Minibinder design against an Asp23/Gls24 family protein

The target is an Asp23/Gls24 family envelope stress response protein from Boudabousia liubingyangii, possibly a single domain of it.

Target sequence: MAARAMNNTVRAATAEAFEVPTAAVSVSMQQDEAPLHVRVTTALPDKALASGTDLVTVLTTKRAALQPRLTHLLGAEVGTLDLTVASIYHPHEKEVTPTQRNRVE

Starting minibinder sequence: MSKKIKKFSDKLYGVIEVGKNGVYTVAVILVDENGNRSAYMSSRDGDPDDPSVLLEMLYDMLEMAEKNNDKDMVEILKELIKEYQ

The two are predicted to dock like this:
Amino acid sequence: MAARAMNNTVRAATAEAFEVPTAAVSVSMQQDEAPLHVRVTTALPDKALASGTDLVTVLTTKRAALQPRLTHLLGAEVGTLDLTVASIYHPHEKEVTPTQRNRVE
Amino acid sequence: MSKKIKKFSDKLYGVIEVGKNGVYTVAVILVDENGNRSAYMSSRDGDPDDPSVLLEMLYDMLEMAEKNNDKDMVEILKELIKEYQ
């Protein structure tokens, strides 16, 4: 019954942690009852790749922080959190005019 | 557990794997000759004495790359799976 609300909560929390839009996050939960098994696929913002950051540490650290936060937000234990990055998010920080954009892209 | 940078044809990729404290993390980053980047990364809990979770993670990433029609990444992931079998 609350599966959509839980899904949206996980998406929002993940998007905040990775600094990406919620549209860049996909969530799958295999059980409705605790302990929850949560699989999240997210984008990584382009700036994280350009910094020379230790990406293994970044991902491991974000996962370790996100799992207990999800337990708190959902009010149910998250027993496993499988976290995957499968895309790179390129923010539109500069204005893009779709109808007047150069057609040679 | 190691960090590796490998060539795949004329492209460069890196593999980072850690089995420390029962947490496995894999990062595969492809940089083509034009500087375009793609990345597939995953982290999950696993038995530190049983690295089979690494293969599971690689197979899951392969499935995602296939769904995304990311042909270069599919080839890299297939090679990595062969290395860790």

All structures and effects on binding described here are computed predictions, not measurements.

The first step makes the substitution S42->L in the starting design, the initial reference, and predicted affinity falls sharply. S42, on the binder's fourth strand, hydrogen-bonds to the target's T84 and rests against it. With leucine there, the complex cannot be modelled with confidence. The lost hydroxyl, the extra bulk or both may be responsible.

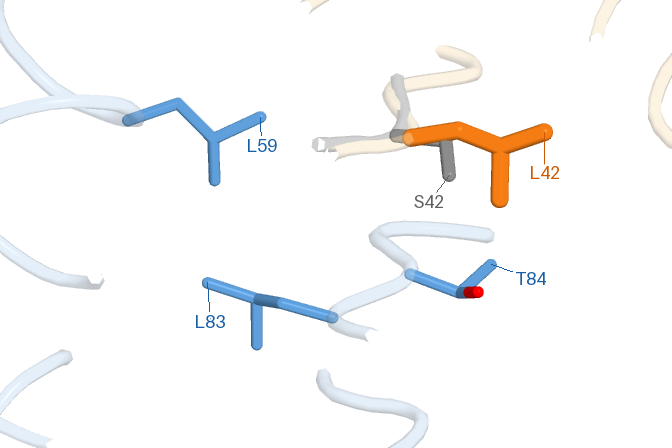
S42->L near target L59, L83 and T84, with the old side chain in gray, the new one in orange and target residues in blue. Each close-up shows one of several predicted models, with close polar atoms joined by dashes; the discussion ignores those that don't recur across predictions.

With I16->Y, on the binder's second strand, the modelled interface deteriorates. The isoleucine has no stable contact with the target, and the tyrosine only grazes target V56. Elsewhere, binder K3 loses its salt bridge to target D54, and binder S42 and M64 stop packing against target T84. The ring may disturb how the binder sits while offering little in return.

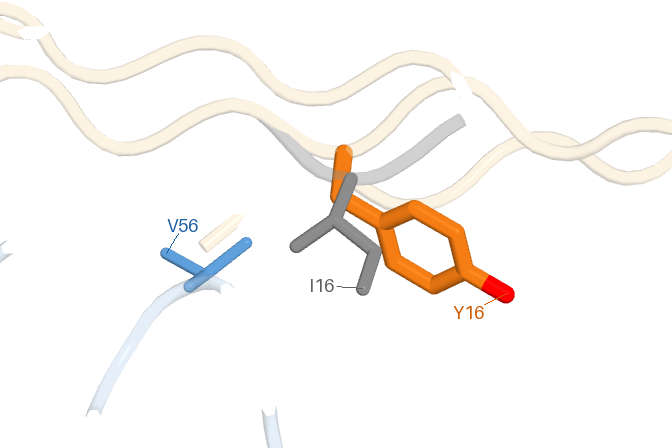
I16->Y beside target V56.

The combination Y13->K + N36->Y + A39->V is predicted to boost binding and becomes the reference. Binder position 13 makes no lasting contact before or after. In a binder loop, Y36 lays its ring against target L49, a hydrophobic contact that the asparagine lacked, and forms a backbone hydrogen bond with target R101. On the fourth strand, A39 only skims target V85 to I88, whereas V39 pairs backbone to backbone with target T99.

The binder also shifts, bringing its V15 onto target V56 and its V23 onto target R63, while its D60 loses a salt bridge to target R39. Valine's preference for strands may help the new pairing, but no single substitution can be credited.

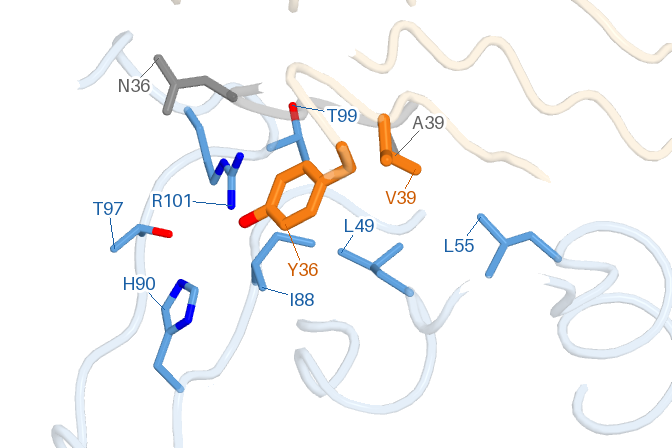
A39->V and N36->Y, with target L49, L55, I88, H90, T97, T99 and R101.

Predicted affinity rises with R37->K + M64->H, and both are carried forward. Binder R37, on the fourth strand, pairs with the backbone of target R101, while the lysine merely brushes target I88. On the binder's first helix, M64 lies against target T84 and A86, and H64 against target T41 and A86. The binder moves again, so that its V39 packs against target I88, its Y40 against A86 and its M41 against L44, although V39 gives up a hydrogen bond to target T99. The gain may come from this reseating as much as from either side chain.

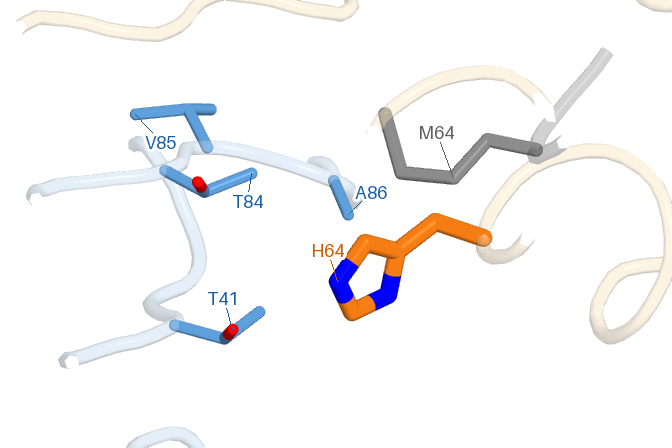
M64->H, with target T41, T84, V85 and A86.

N68->L is predicted to diminish binding greatly. N68, on the binder's first helix, hydrogen-bonds to the backbone of target A86. Leucine is similar in size but has no polar group, and it makes only glancing contact. Binder V39 and M41 also come away from target L49 and L44, respectively. The amide probably helps hold the binder in place by satisfying an exposed backbone group.

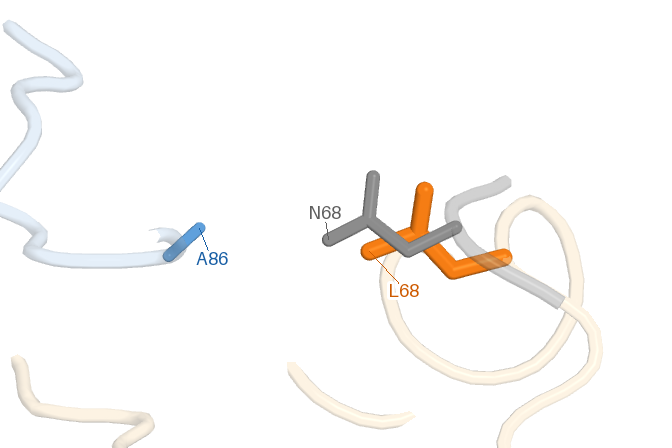
N68->L next to target A86.

V15->I leaves predicted affinity essentially unchanged, and the reference stays. The valine, on the binder's second strand, rests on target V56, whereas the isoleucine has no consistent partner. That particular contact appears to be dispensable.

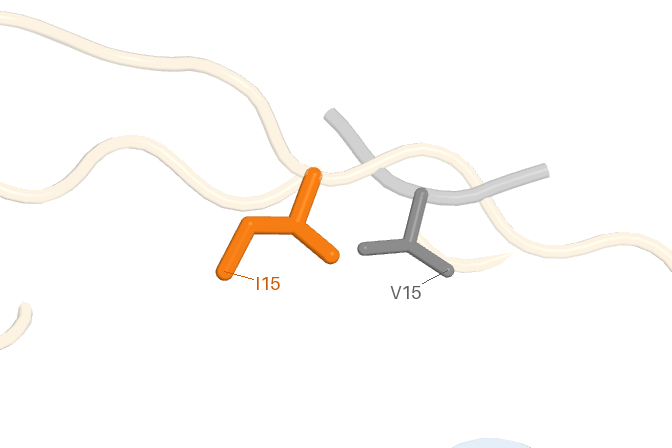
V15->I, with the old binder laid onto the new pose and no target residue close enough to draw.

The modelled interface deteriorates severely with R44->D. Binder R44, on the fourth strand, lies along target D82 and forms a salt bridge with it, despite being near the like charge of target R39. The aspartate variant has no reliable placement on the target. It removes a long side chain and would put a negative charge beside D82, and either could contribute.

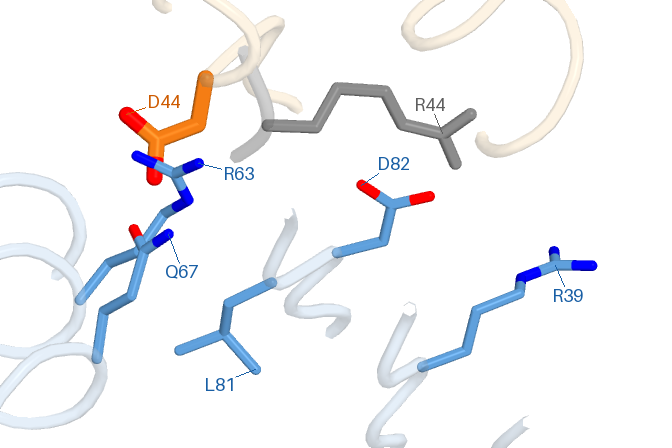
R44->D laid onto the earlier design's pose, with target R39, R63, Q67, L81 and D82.

For E17->M, predicted affinity rises, and the variant takes over as the reference. The glutamate, on the binder's second strand, sits against target V56. The methionine makes no stable contact itself, but its neighbours I16 and V18 now pack on V56. Removing a charged group from this hydrophobic spot plausibly lets better-suited side chains settle there. Binder R44 also moves clear of target R39, while binder S42 loses a hydrogen bond to the backbone of target L83.

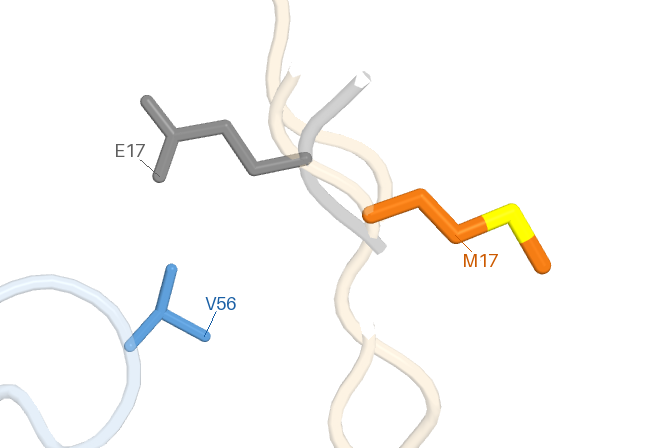
E17->M near target V56.

V23->I, on the binder's third strand, is predicted to diminish binding. The valine hardly reaches target R63, and the longer isoleucine packs against it. The contacts do not explain the loss, but closer packing is evidently no guarantee of a better design.

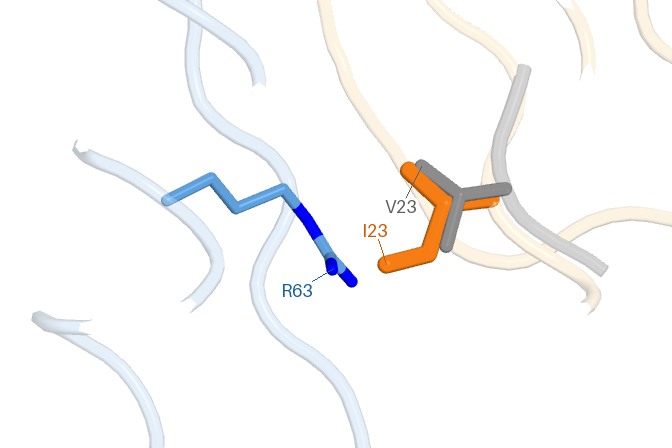
V23->I beside target R63.

Predicted affinity falls steeply with A27->V + Y40->F + D45->A. Binder position 27, on the third strand, only grazes target V56 with either side chain. On the fourth strand, F40 extends the tyrosine's contact with target A86 to T84 and V85, but A45 cannot keep the aspartate's salt bridge to target R63. Binder I29 gains packing on target L55, while binder T25, V18 and H64 lose their respective contacts with target T60, V56 and T41. The missing salt bridge is a likely contributor, though the step does not isolate it.

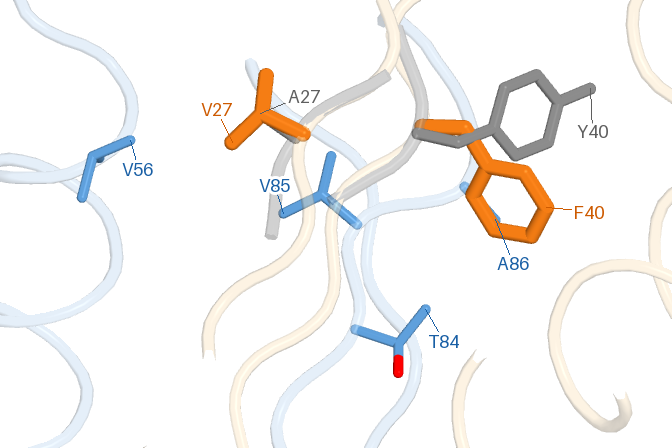
Y40->F and A27->V, with target V56, T84, V85 and A86.

Although it keeps the charge, R44->K makes the modelled interface deteriorate badly. In the current reference, binder R44 simply packs against target D82. The lysine does the same and adds a salt bridge, so the contacts do not account for the drop. Taken with the aspartate result, this suggests that the position depends on something particular to arginine, perhaps its reach or its flat guanidinium group.

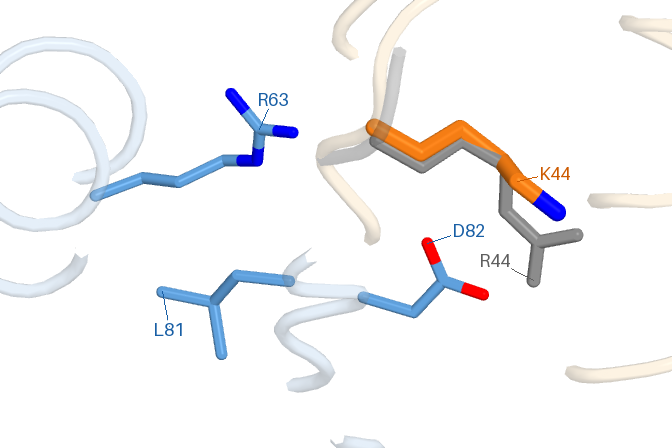
R44->K, with target R63, L81 and D82.

I16->F + Y40->W is predicted to diminish binding by a wide margin. Binder F16 loses the isoleucine's contact with target V56, while W40 stays on target A86 as the tyrosine did. Binder T25 gains packing on target L59, but the first helix loses its hold: H64 leaves target T41 and A86, and N68 no longer bonds to the A86 backbone. The larger indole may crowd the helix out. However, a ring at position 16 has already fared poorly alone, so either substitution could be at fault.

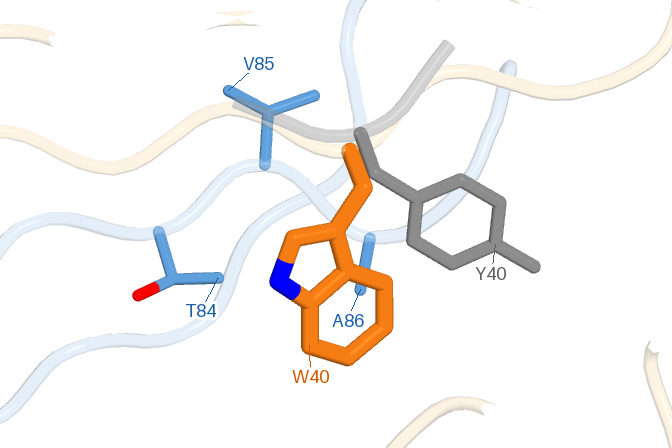
Y40->W, with target T84, V85 and A86.

With T25->S, predicted affinity falls. The threonine, on the binder's third strand, packs against target V56 and hydrogen-bonds to target T60. Serine keeps the hydroxyl yet makes only faint contact with either, and binder R44 comes close to target R39 again. The threonine's methyl group probably both supplies packing and helps orient the hydroxyl.

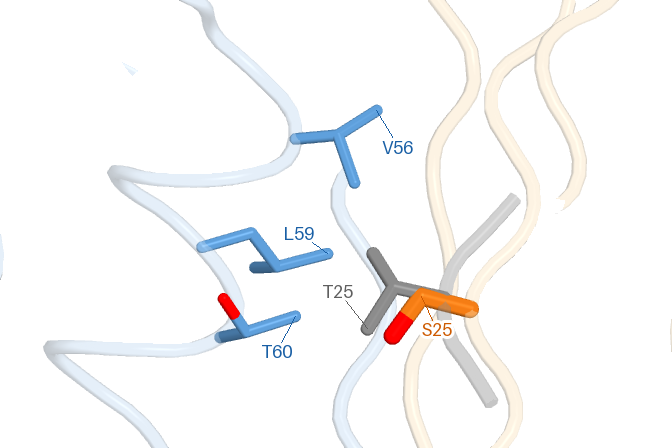
T25->S, with target V56, L59 and T60.

The modelled interface deteriorates drastically under Y40->W + S42->G + D45->A, and no trustworthy pose is found. In the reference, these fourth-strand residues pack on target A86, hydrogen-bond to target T84 and form the salt bridge with target R63, respectively. The variant removes both polar side chains, and glycine may also loosen the strand. Their separate effects cannot be told apart.

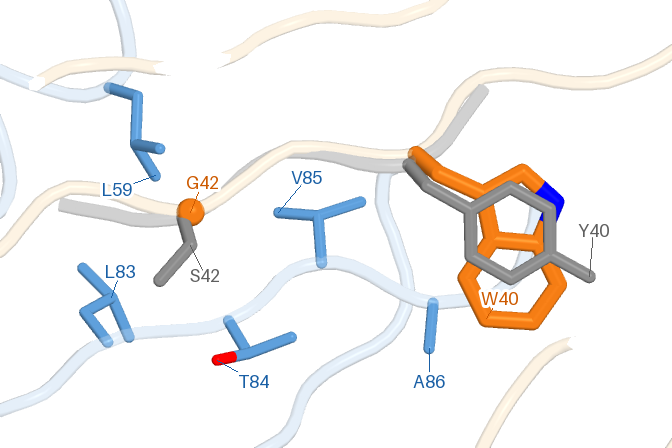
Y40->W and S42->G laid onto the earlier design's pose, with target L59, L83, T84, V85 and A86.

Predicted affinity falls with I29->M + D60->N. Binder position 29, on the third strand, stays at the fringe of target L55. On the first helix, binder D60 has no persistent target contact, whereas N60 hydrogen-bonds to target T84. The added bond leaves the decline unexplained, and neither substitution is tested alone.

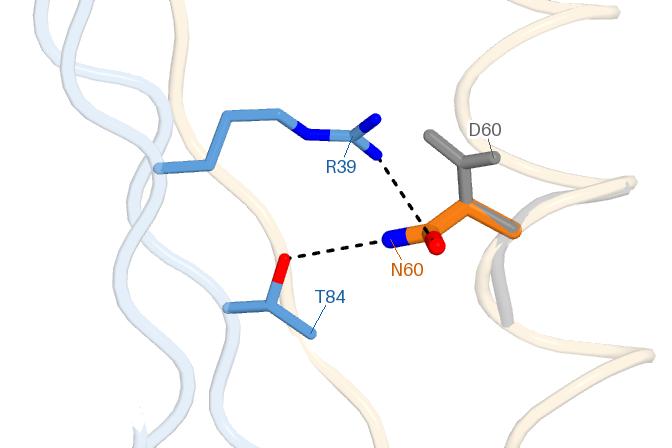
D60->N, with target R39 and T84.

V39->L + M41->W is predicted to diminish binding heavily, and the variant cannot be placed with confidence. In the reference, binder V39 rests on target I88. Binder M41 fits among target L55, L59 and V85 while pairing with the V85 backbone. A rigid indole may be too large for a space that suits flexible methionine, although the leucine could also interfere.

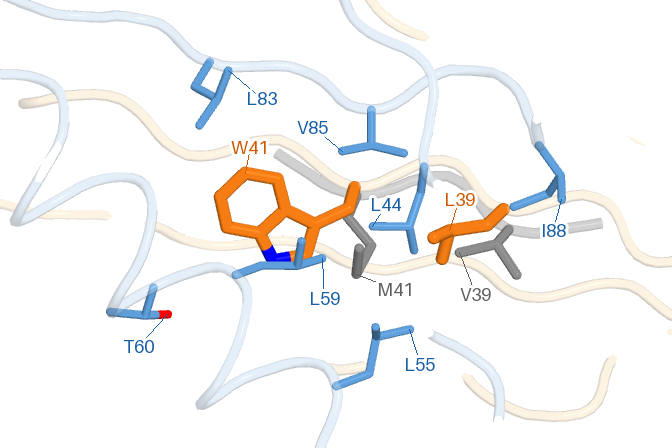
M41->W and V39->L, with target L44, L55, L59, T60, L83, V85 and I88.

The best design overall is the reference established by E17->M, which carries Y13->K + E17->M + N36->Y + R37->K + A39->V + M64->H. Its interface is modelled with confidence, and its predicted affinity is far above that of the starting design.

Final sequence: MSKKIKKFSDKLKGVIMVGKNGVYTVAVILVDENGYKSVYMSSRDGDPDDPSVLLEMLYDMLEHAEKNNDKDMVEILKELIKEYQ

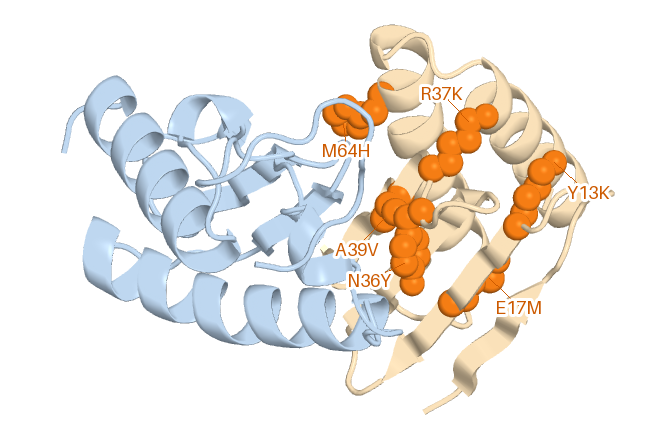
The final complex, with the target in pale blue, the binder in pale orange and side chains that differ from the start as orange spheres.

For this target, the predictions favor a binder strand that pairs with the backbone of target L83 and V85, here through binder S43 and M41. Along that strand, they favor a flexible hydrophobic residue at 41 for target L55, L59 and V85, a small hydroxyl side chain at 42 for target T84, and arginine specifically at 44 beside target D82. Binder V39 on target I88, Y40 on target A86 and the acidic D45 opposite target R63 also look worth keeping, though they are changed only in combinations.

Around the strand, the favored designs cover target V56 with aliphatic side chains at binder 16 and 18, drop the charge at 17, and keep threonine at 25 to reach both V56 and target T60. Binder Y36 covers target L49 and L55. From the helix, binder H64 rests on target T41 and A86, and position 68 needs a polar group for the A86 backbone. The predictions argue against aromatic rings at binder 16, extra bulk at 23 or 42, and probably tryptophan at 40 or 41. They also caution against assuming that a conservative substitution is harmless or that an added contact is a gain.